# Reading a nanobody interface with YhbY, mutation by mutation

The starting design was a nanobody set against a helix and neighbouring strand of YhbY, a ribosome assembly RNA-binding protein from Pseudomonadota.

Target sequence: MDMNTKQIKHLKSLGHKLNPIVTVGQHGMKESINNELEIALDYHQLVKLKVSVGDRDARDALVQQIVETHKVLLVQRVGNIALLYRKNKNKPSVFEVSV

Starting design: EVQLVESGGGVVQPGGSLRLSCAASGFIFKKTVLYWYRQAAGIERELIASILGDTYTYYVDSVKGRFTISRDNSENTMYLQMNSLRAEDTGLYYCAKPARTRFSDVVSYRNLKKVWGQGTLVTVSS

The two are predicted to dock like this:
Amino acid sequence: MDMNTKQIKHLKSLGHKLNPIVTVGQHGMKESINNELEIALDYHQLVKLKVSVGDRDARDALVQQIVETHKVLLVQRVGNIALLYRKNKNKPSVFEVSV
Amino acid sequence: EVQLVESGGGVVQPGGSLRLSCAASGFIFKKTVLYWYRQAAGIERELIASILGDTYTYYVDSVKGRFTISRDNSENTMYLQMNSLRAEDTGLYYCAKPARTRFSDVVSYRNLKKVWGQGTLVTVSS
């Protein structure tokens, strides 16, 4: 399911106020970090991830691994921060939480 | 050009073992995340394992503890050691890599383009 440009802009706007709640460090993706990310995605649907590895190529490759393994939309990437979205059909849409 | 060539598939009894190989060329192997996928008849390809570097491994729950992904950067080869094989492990096994190494745009996992091998058939038959 592809999102349109308007929906993407809305997700970026919502994400702007978020703090990272999952961090992946130099020790990589452990089972506990994978589980933490899954719980966060299911609960929040829109999650900010910090990728704290020093090498740009390593950061890019790790984000690719995460997008593929957790089946997410990468909404935005700025430096060490990746904004991830995955709809949980058992949760209200993030688009219906108005301000 | 980029090539991925799987080998090591075959027919094995339940409880048996196989070791798959994926020979790679045409890209910087050691810096690339690599995947094993499998496809059973009538089902979409399923990611079963991935490896980045030496230590960033992922396994789907159905193979955890039975399958081991590894790589040899000096031979540009990725491996999948499959132990305790079951009938449901039957399928065509593919290695894959991302088609691109950088994300400057929004990307969905559904739209991640990959480079695929031709596949190697694993049949677990009682």

Every structure and binding change here came from computation, and none was measured. Residues are numbered sequentially along each chain, without an antibody numbering scheme.

The binder's CDR1, CDR2 and nearby framework covered the helix, with Ser50 hydrogen-bonded to target Gln65, and Tyr35 and Tyr37 meeting target Glu68. From CDR3, Lys114 formed a salt bridge to the same glutamate, and Phe103 lay against target Val63, Gln64 and Leu74. Binder Val107 and Tyr109 made backbone hydrogen bonds with target Leu74 and Val72, respectively. Each design was made from the best one so far, called the baseline, and compared with it.

## Valine 106 to leucine

Checked in silico, this mutation looked like a wash. The longer side chain still met target Ile8, losing contact with target Val75 while its backbone gained a hydrogen bond to target Leu74. Either aliphatic residue seemed acceptable, and the baseline stayed.

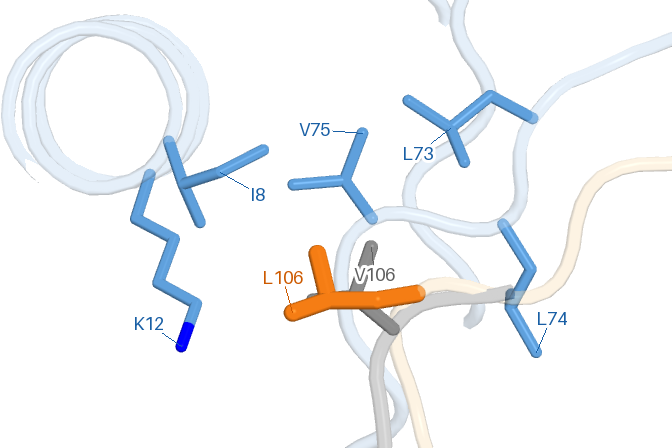
Valine 106 to leucine near target Ile8, Leu74 and Val75, with the old side chain gray, the new one orange and target residues blue. Each close-up shows one of several predicted models, with close polar atoms joined by dashes; only those that persist from model to model count as bonds in the text.

## Arginine 102 to leucine and tyrosine 109 to arginine

Under these mutations, predicted affinity hardly moved. Binder Leu102 removed a positive charge from beside target Arg56 and reached target Asp60, Val63 and Gln64. Binder Arg109 gained a salt bridge to target Glu68, but lost the backbone bond to target Val72 and approached the like charge of target Lys71. Gains and losses may have cancelled, and neither mutation was kept.

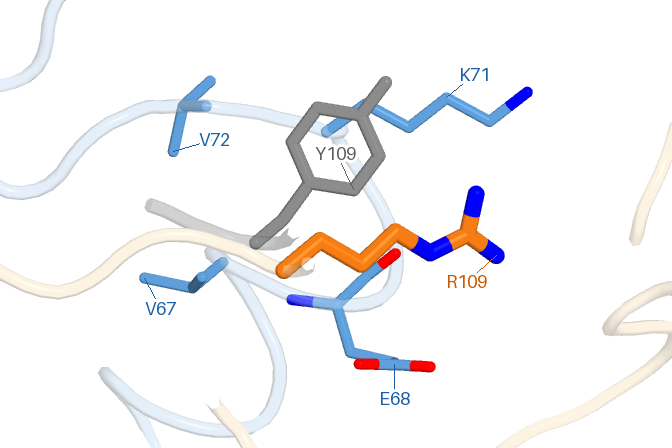
Tyrosine 109 to arginine, with target Val67, Glu68, Lys71 and Val72.

## Phenylalanine 103 to isoleucine

Following this mutation, the target was expected to be bound better than by the baseline. Isoleucine retained the ring's contacts with target Val63, Gln64 and Leu74 and added target Asp60. A compact, branched hydrophobic side chain probably fitted better between helix and strand. As the only mutation, it earned the credit, and this design became the baseline.

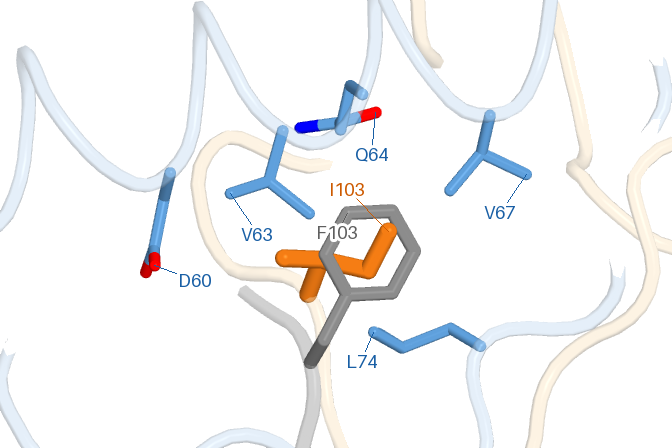
Phenylalanine 103 to isoleucine, with target Asp60, Val63, Gln64 and Leu74.

## Serine 50 to tyrosine and isoleucine 103 to lysine

Relative to the baseline, this pair greatly weakened the modelled association. Binder Lys103 lost the isoleucine's contacts and sat near target Arg56, another positive charge. Binder Tyr50 leaned on target Gln65 without the serine's hydrogen bond. Charging a hydrophobic anchor was a plausible cause, although either mutation could have contributed. Both were dropped.

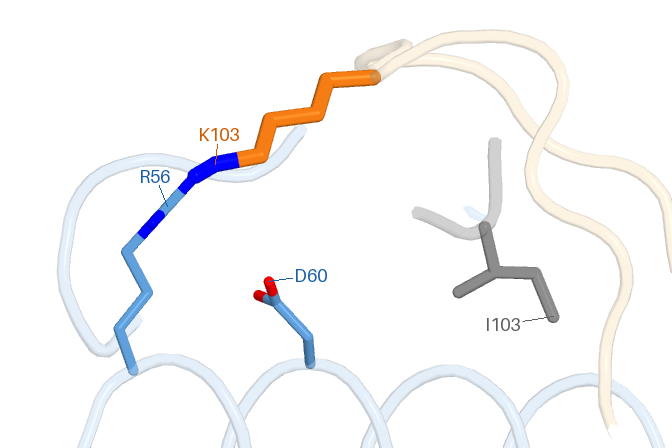
Isoleucine 103 to lysine near target Arg56 and Asp60, with the old binder laid onto the new pose.

## Serine 108 to proline and tyrosine 109 to phenylalanine

Between the baseline and this variant, neither was the better predicted binder. Binder Pro108 rested against target Leu73, which serine had only grazed. Binder Phe109 preserved the contacts with target Val67 and Lys71 and the backbone bond to target Val72, suggesting that the tyrosine hydroxyl mattered little. The baseline stood.

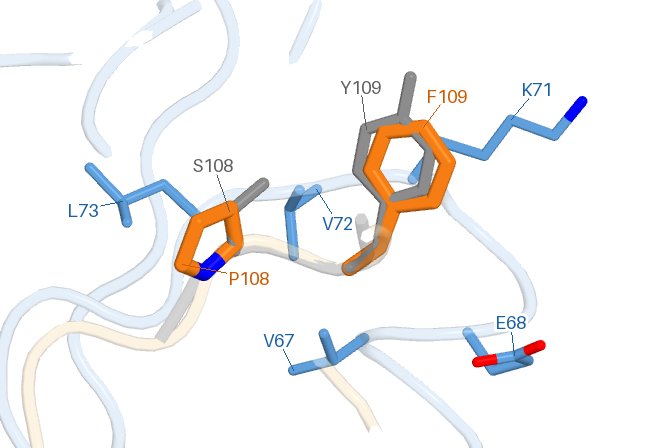
Serine 108 to proline and tyrosine 109 to phenylalanine, with target Val67, Lys71, Val72 and Leu73.

## Tyrosine 35 to lysine and lysine 114 to glycine

In silico, these mutations looked like a large downgrade. Both original residues had lain against target Glu68. Glycine made no lasting contact, while binder Lys35 took over the salt bridge and hydrogen-bonded to target Gln64. Replacing the charge pair was apparently insufficient, perhaps because the surrounding packing was lost or glycine loosened CDR3. Neither mutation was retained.

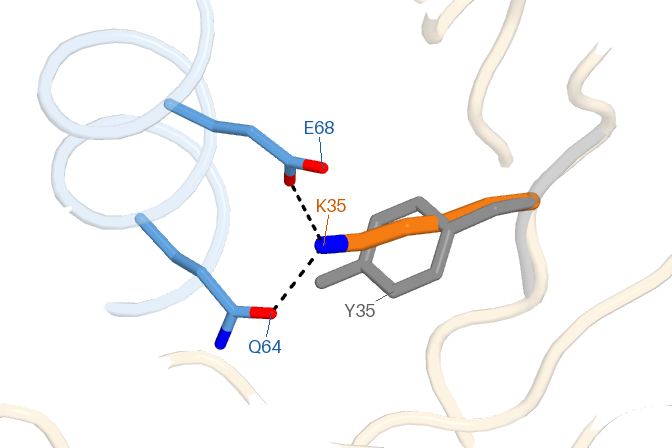
Tyrosine 35 to lysine near target Gln64 and Glu68, with the old binder overlaid on the new pose.

## Serine 108 to isoleucine and leucine 112 to phenylalanine

With these larger side chains, computed affinity stayed about level. Binder Ile108 reached target Ile8 and Leu73, and binder Phe112 added target Gln64 to its existing contact with Val67. However, binder Val107 lost its backbone bond to target Leu74, possibly offsetting the extra packing. The baseline was unchanged.

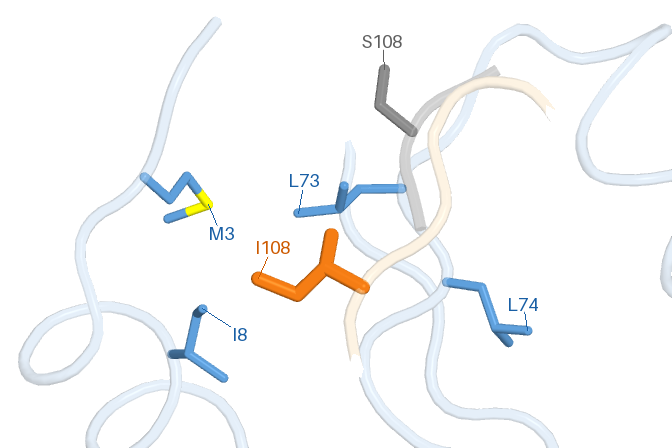
Serine 108 to isoleucine near target Ile8 and Leu73, with the old binder superimposed on the new pose.

## Arginine 100 to methionine

After this mutation, the target was predicted to be bound about as well as before. Both residues hydrogen-bonded to target Gln64 through their backbone, which probably explained the indifference to the side chain. Arginine stayed.

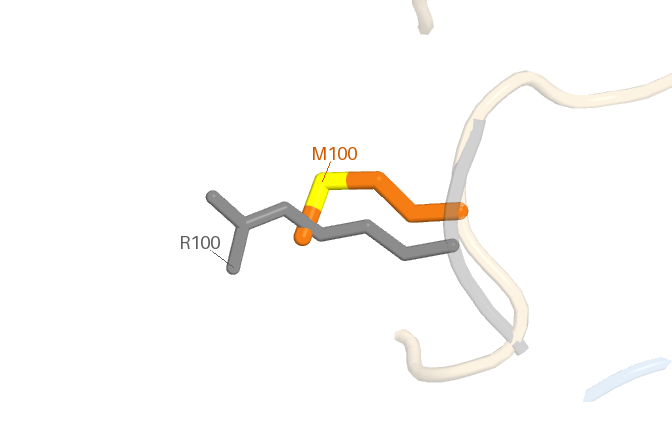
Arginine 100 to methionine, with no target residue close enough to be drawn.

## Arginine 102 to glutamine and tyrosine 109 to aspartate

Compared with the baseline, this pair left the modelled association essentially unaltered. Binder Gln102 traded a salt bridge with target Asp57 for a hydrogen bond and removed the like charge beside target Arg56. Binder Asp109 lost the ring's packing and the backbone bond to target Val72, and lay near the negative target Asp2. Relief at one position may have masked a cost at the other, but the contacts did not settle this. Neither was kept.

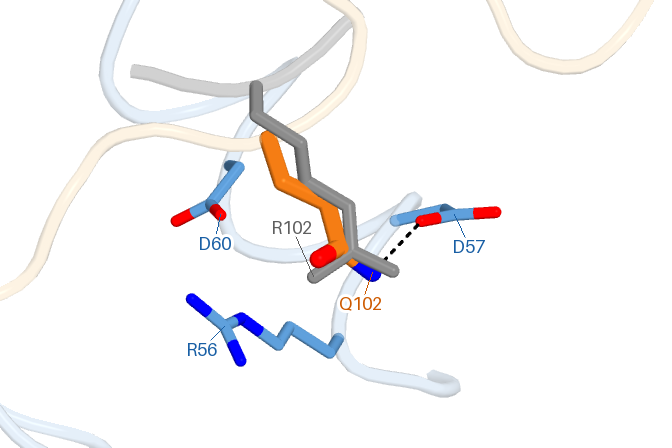
Arginine 102 to glutamine, with target Arg56, Asp57 and Asp60.

## Proline 98 to serine and isoleucine 103 to aspartate

Of the baseline and this variant, the better predicted binder was the baseline, by far. Binder Asp103 left the patch around target Val63 and Leu74 to form salt bridges with target Arg56 and Arg77. Binder Ser98 hydrogen-bonded to target Gln64, where proline had rested. Both charges at binder position 103 had now accompanied large losses, suggesting a need for hydrophobic packing, though neither was tested alone.

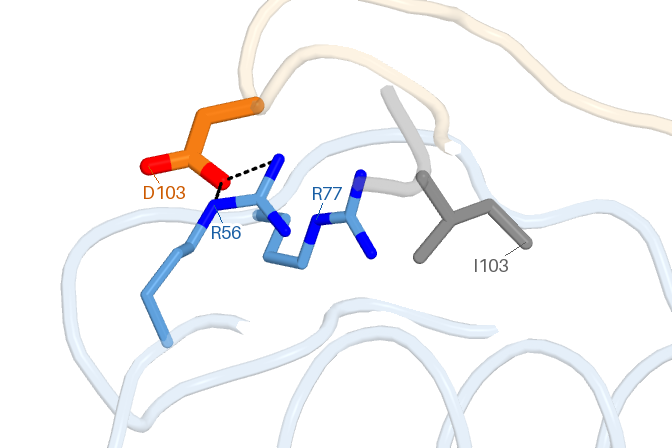
Isoleucine 103 to aspartate near target Arg56 and Arg77, with the old binder laid onto the new pose.

## Lysine 30 to arginine and aspartate 105 to lysine

Checked computationally, this pair looked like an upgrade, and both mutations entered the baseline. Binder position 30 had no persistent target contact before or after. Binder Lys105 only brushed the target strand from Leu74 to Arg77, where aspartate had grazed Leu74. Elsewhere, binder Tyr56 gained contact with target Leu62, but the contacts offered no clear explanation for the gain.

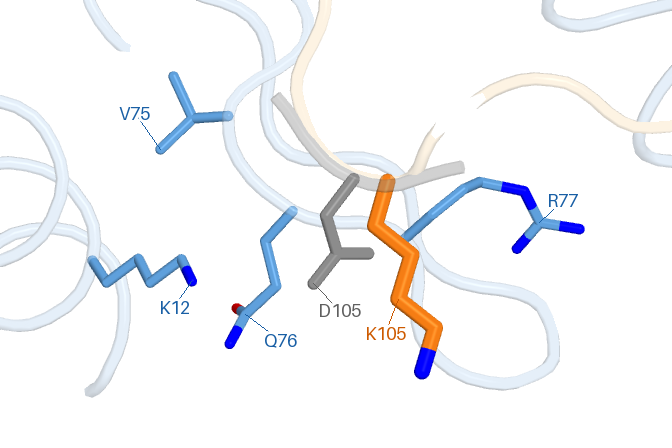
Aspartate 105 to lysine, with target Lys12, Val75, Gln76 and Arg77.

## Arginine 100 to leucine and tyrosine 109 to serine

Under these mutations, predicted affinity moved downward. Binder Leu100 preserved the backbone bond to target Gln64. Binder Ser109 touched target Glu68 and Lys71 but lost target Val67 and Val72, including the backbone bond. The missing ring seemed the likelier cause, although earlier pairs had removed it without a net penalty. The baseline was retained.

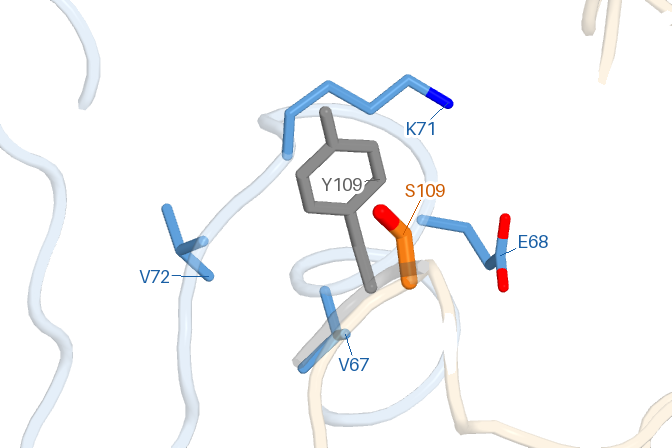
Tyrosine 109 to serine, with target Val67, Glu68, Lys71 and Val72.

## Tyrosine 58 to tryptophan and serine 104 to proline

Following these mutations, the target was expected to be bound more tightly than by the baseline. Binder Trp58 lay against target Thr69, as tyrosine had, and binder Pro104, like serine, only skimmed target Leu74. Binder Thr55 gained a backbone bond with target Met29. The broader ring may have settled CDR2, or proline may have stiffened CDR3; their effects were not separated. Both were carried forward.

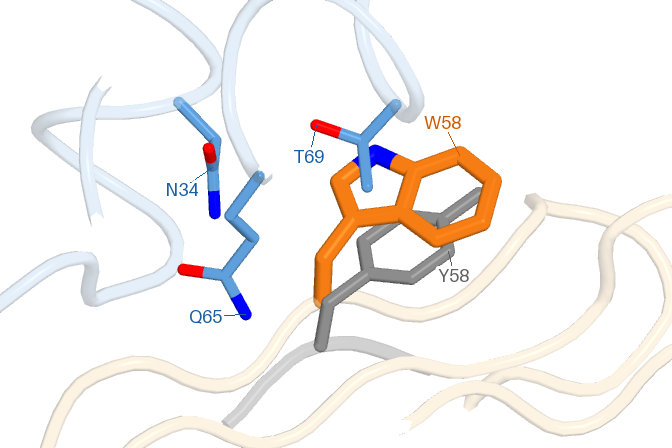
Tyrosine 58 to tryptophan, with target Asn34, Gln65 and Thr69.

## Threonine 101 to valine and lysine 105 to aspartate

Relative to the baseline, this pair made little difference to the computed association and was not adopted. Binder Val101 gained a backbone hydrogen bond to target Gln64, while binder Thr55 lost its bond to target Met29. Binder position 105 remained at the fringe of the strand with either charge, suggesting that lysine was not essential there.

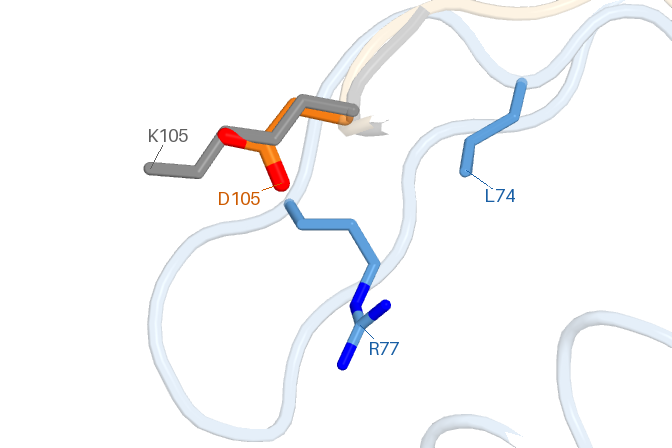
Lysine 105 to aspartate, with target Leu74 and Arg77.

## Serine 108 to asparagine and tyrosine 109 to phenylalanine

Of this variant and the baseline, neither emerged as the better predicted binder. Binder Asn108 remained peripheral, and binder Phe109 again held target Val67, Lys71 and the backbone of Val72. The hydroxyl once more appeared dispensable, and the baseline stayed.

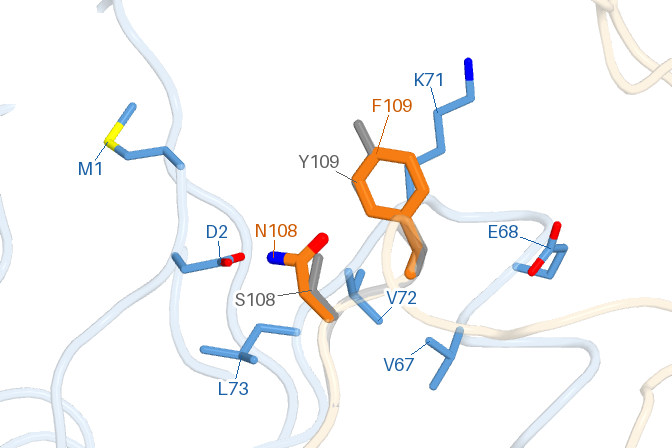
Serine 108 to asparagine and tyrosine 109 to phenylalanine, with target Val67, Lys71, Val72 and Leu73.

## Threonine 57 to valine and valine 106 to isoleucine

In silico, these mutations amounted to a wash. Binder Val57 kept the hydrogen bond to target Asn34, which used the binder's backbone and needed no hydroxyl. Binder Ile106 met target Ile8, as valine and leucine had, so extra bulk seemed to offer little. Neither was adopted.

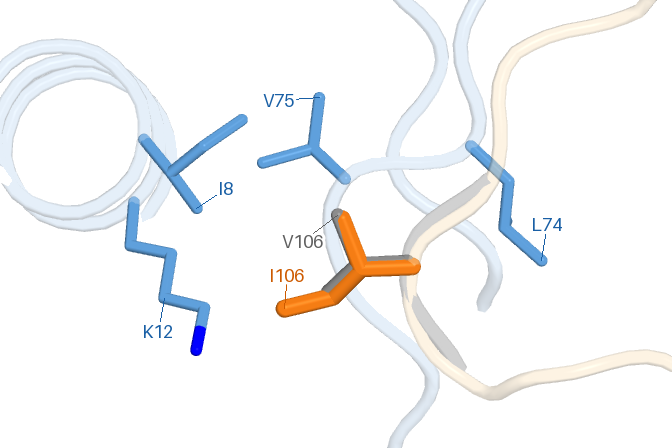
Valine 106 to isoleucine, with target Ile8, Lys12, Leu74 and Val75.

## Tyrosine 56 to phenylalanine and tyrosine 109 to aspartate

With this pair, modelled affinity fell. Lacking the hydroxyl, binder Phe56 lost the hydrogen bond to the backbone of target Gly25, along with contacts to target Val24, Met29, Val53 and Leu62. Its neighbours Thr55 and Thr57 also lost their backbone bonds to the target. Binder Asp109 gave up the tyrosine's contacts and touched target Leu73 instead. Because that aspartate had been tolerated in another pairing, disruption of CDR2 was a reasonable but unproven explanation. The baseline stood.

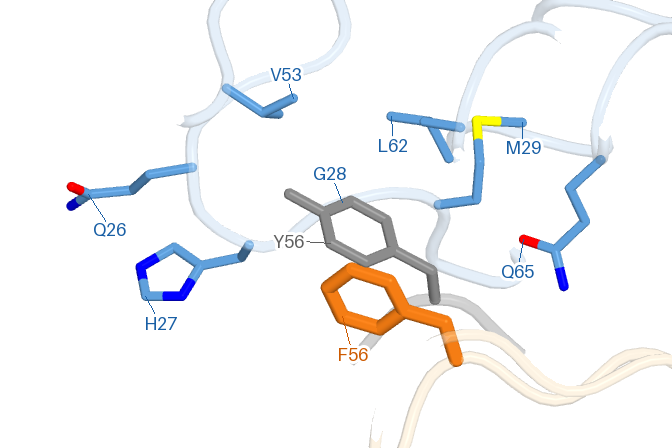
Tyrosine 56 to phenylalanine, with target His27, Gly28, Met29, Val53 and Leu62.

## Leucine 52 to isoleucine and arginine 102 to asparagine

After these mutations, the target was predicted to be bound about as well as by the baseline. Binder Ile52 kept target Ala61 and Leu62 and added Gln65. Binder Asn102 lost the salt bridges to target Asp57 and Asp60 but also removed the like charge beside target Arg56, possibly an even trade. Neither mutation was kept.

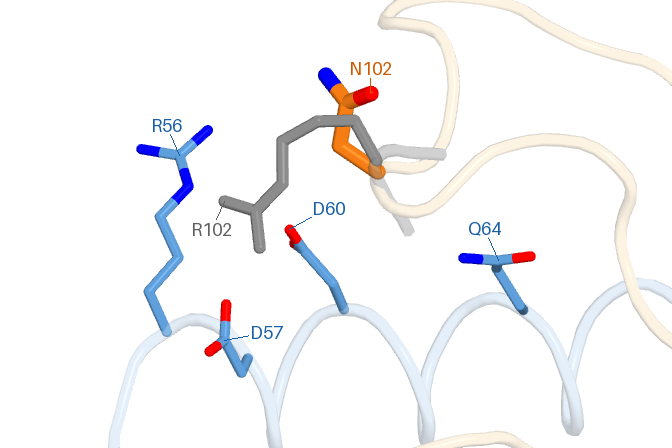
Arginine 102 to asparagine, with target Arg56, Asp57, Asp60 and Gln64.

## The final design and what the target wants

The best design overall combined phenylalanine 103 to isoleucine, lysine 30 to arginine, aspartate 105 to lysine, tyrosine 58 to tryptophan and serine 104 to proline. Its predicted binding ranked far above the start's, and its interface was modelled with confidence.

Final design: EVQLVESGGGVVQPGGSLRLSCAASGFIFRKTVLYWYRQAAGIERELIASILGDTYTWYVDSVKGRFTISRDNSENTMYLQMNSLRAEDTGLYYCAKPARTRIPKVVSYRNLKKVWGQGTLVTVSS

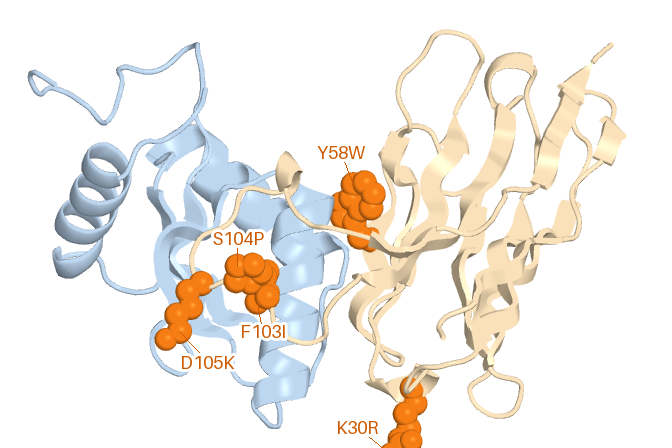
The final complex, with the target pale blue, the binder pale orange and side chains that differ from the start as orange spheres.

The predictions favored a branched hydrophobic residue at binder position 103, against target Val63 and Leu74. Isoleucine there was the only gain traced to a single mutation. Along the helix, they favored keeping binder Tyr35, Tyr37 and Lys114 around target Glu68, and the small, hydrogen-bonding binder Ser50 at target Gln65.

In CDR2, the favored arrangement had Tyr56 bonded to the target loop at Gly25 and Trp58 against target Thr69, the tryptophan having arrived together with binder Pro104. An aromatic residue at binder position 109 preserved the backbone pairing with target Val72, though its loss did not always lower the ranking. Binder position 106 accepted each aliphatic residue tried, and positions 102 and 108 tolerated varied chemistry.

The predictions disfavored designs that put a charge at binder position 103, stripped the packing around target Glu68 or removed the hydroxyl of binder Tyr56, although each warning rested on paired mutations. New salt bridges did not rescue the designs that gave up packing at binder position 103 or around target Glu68.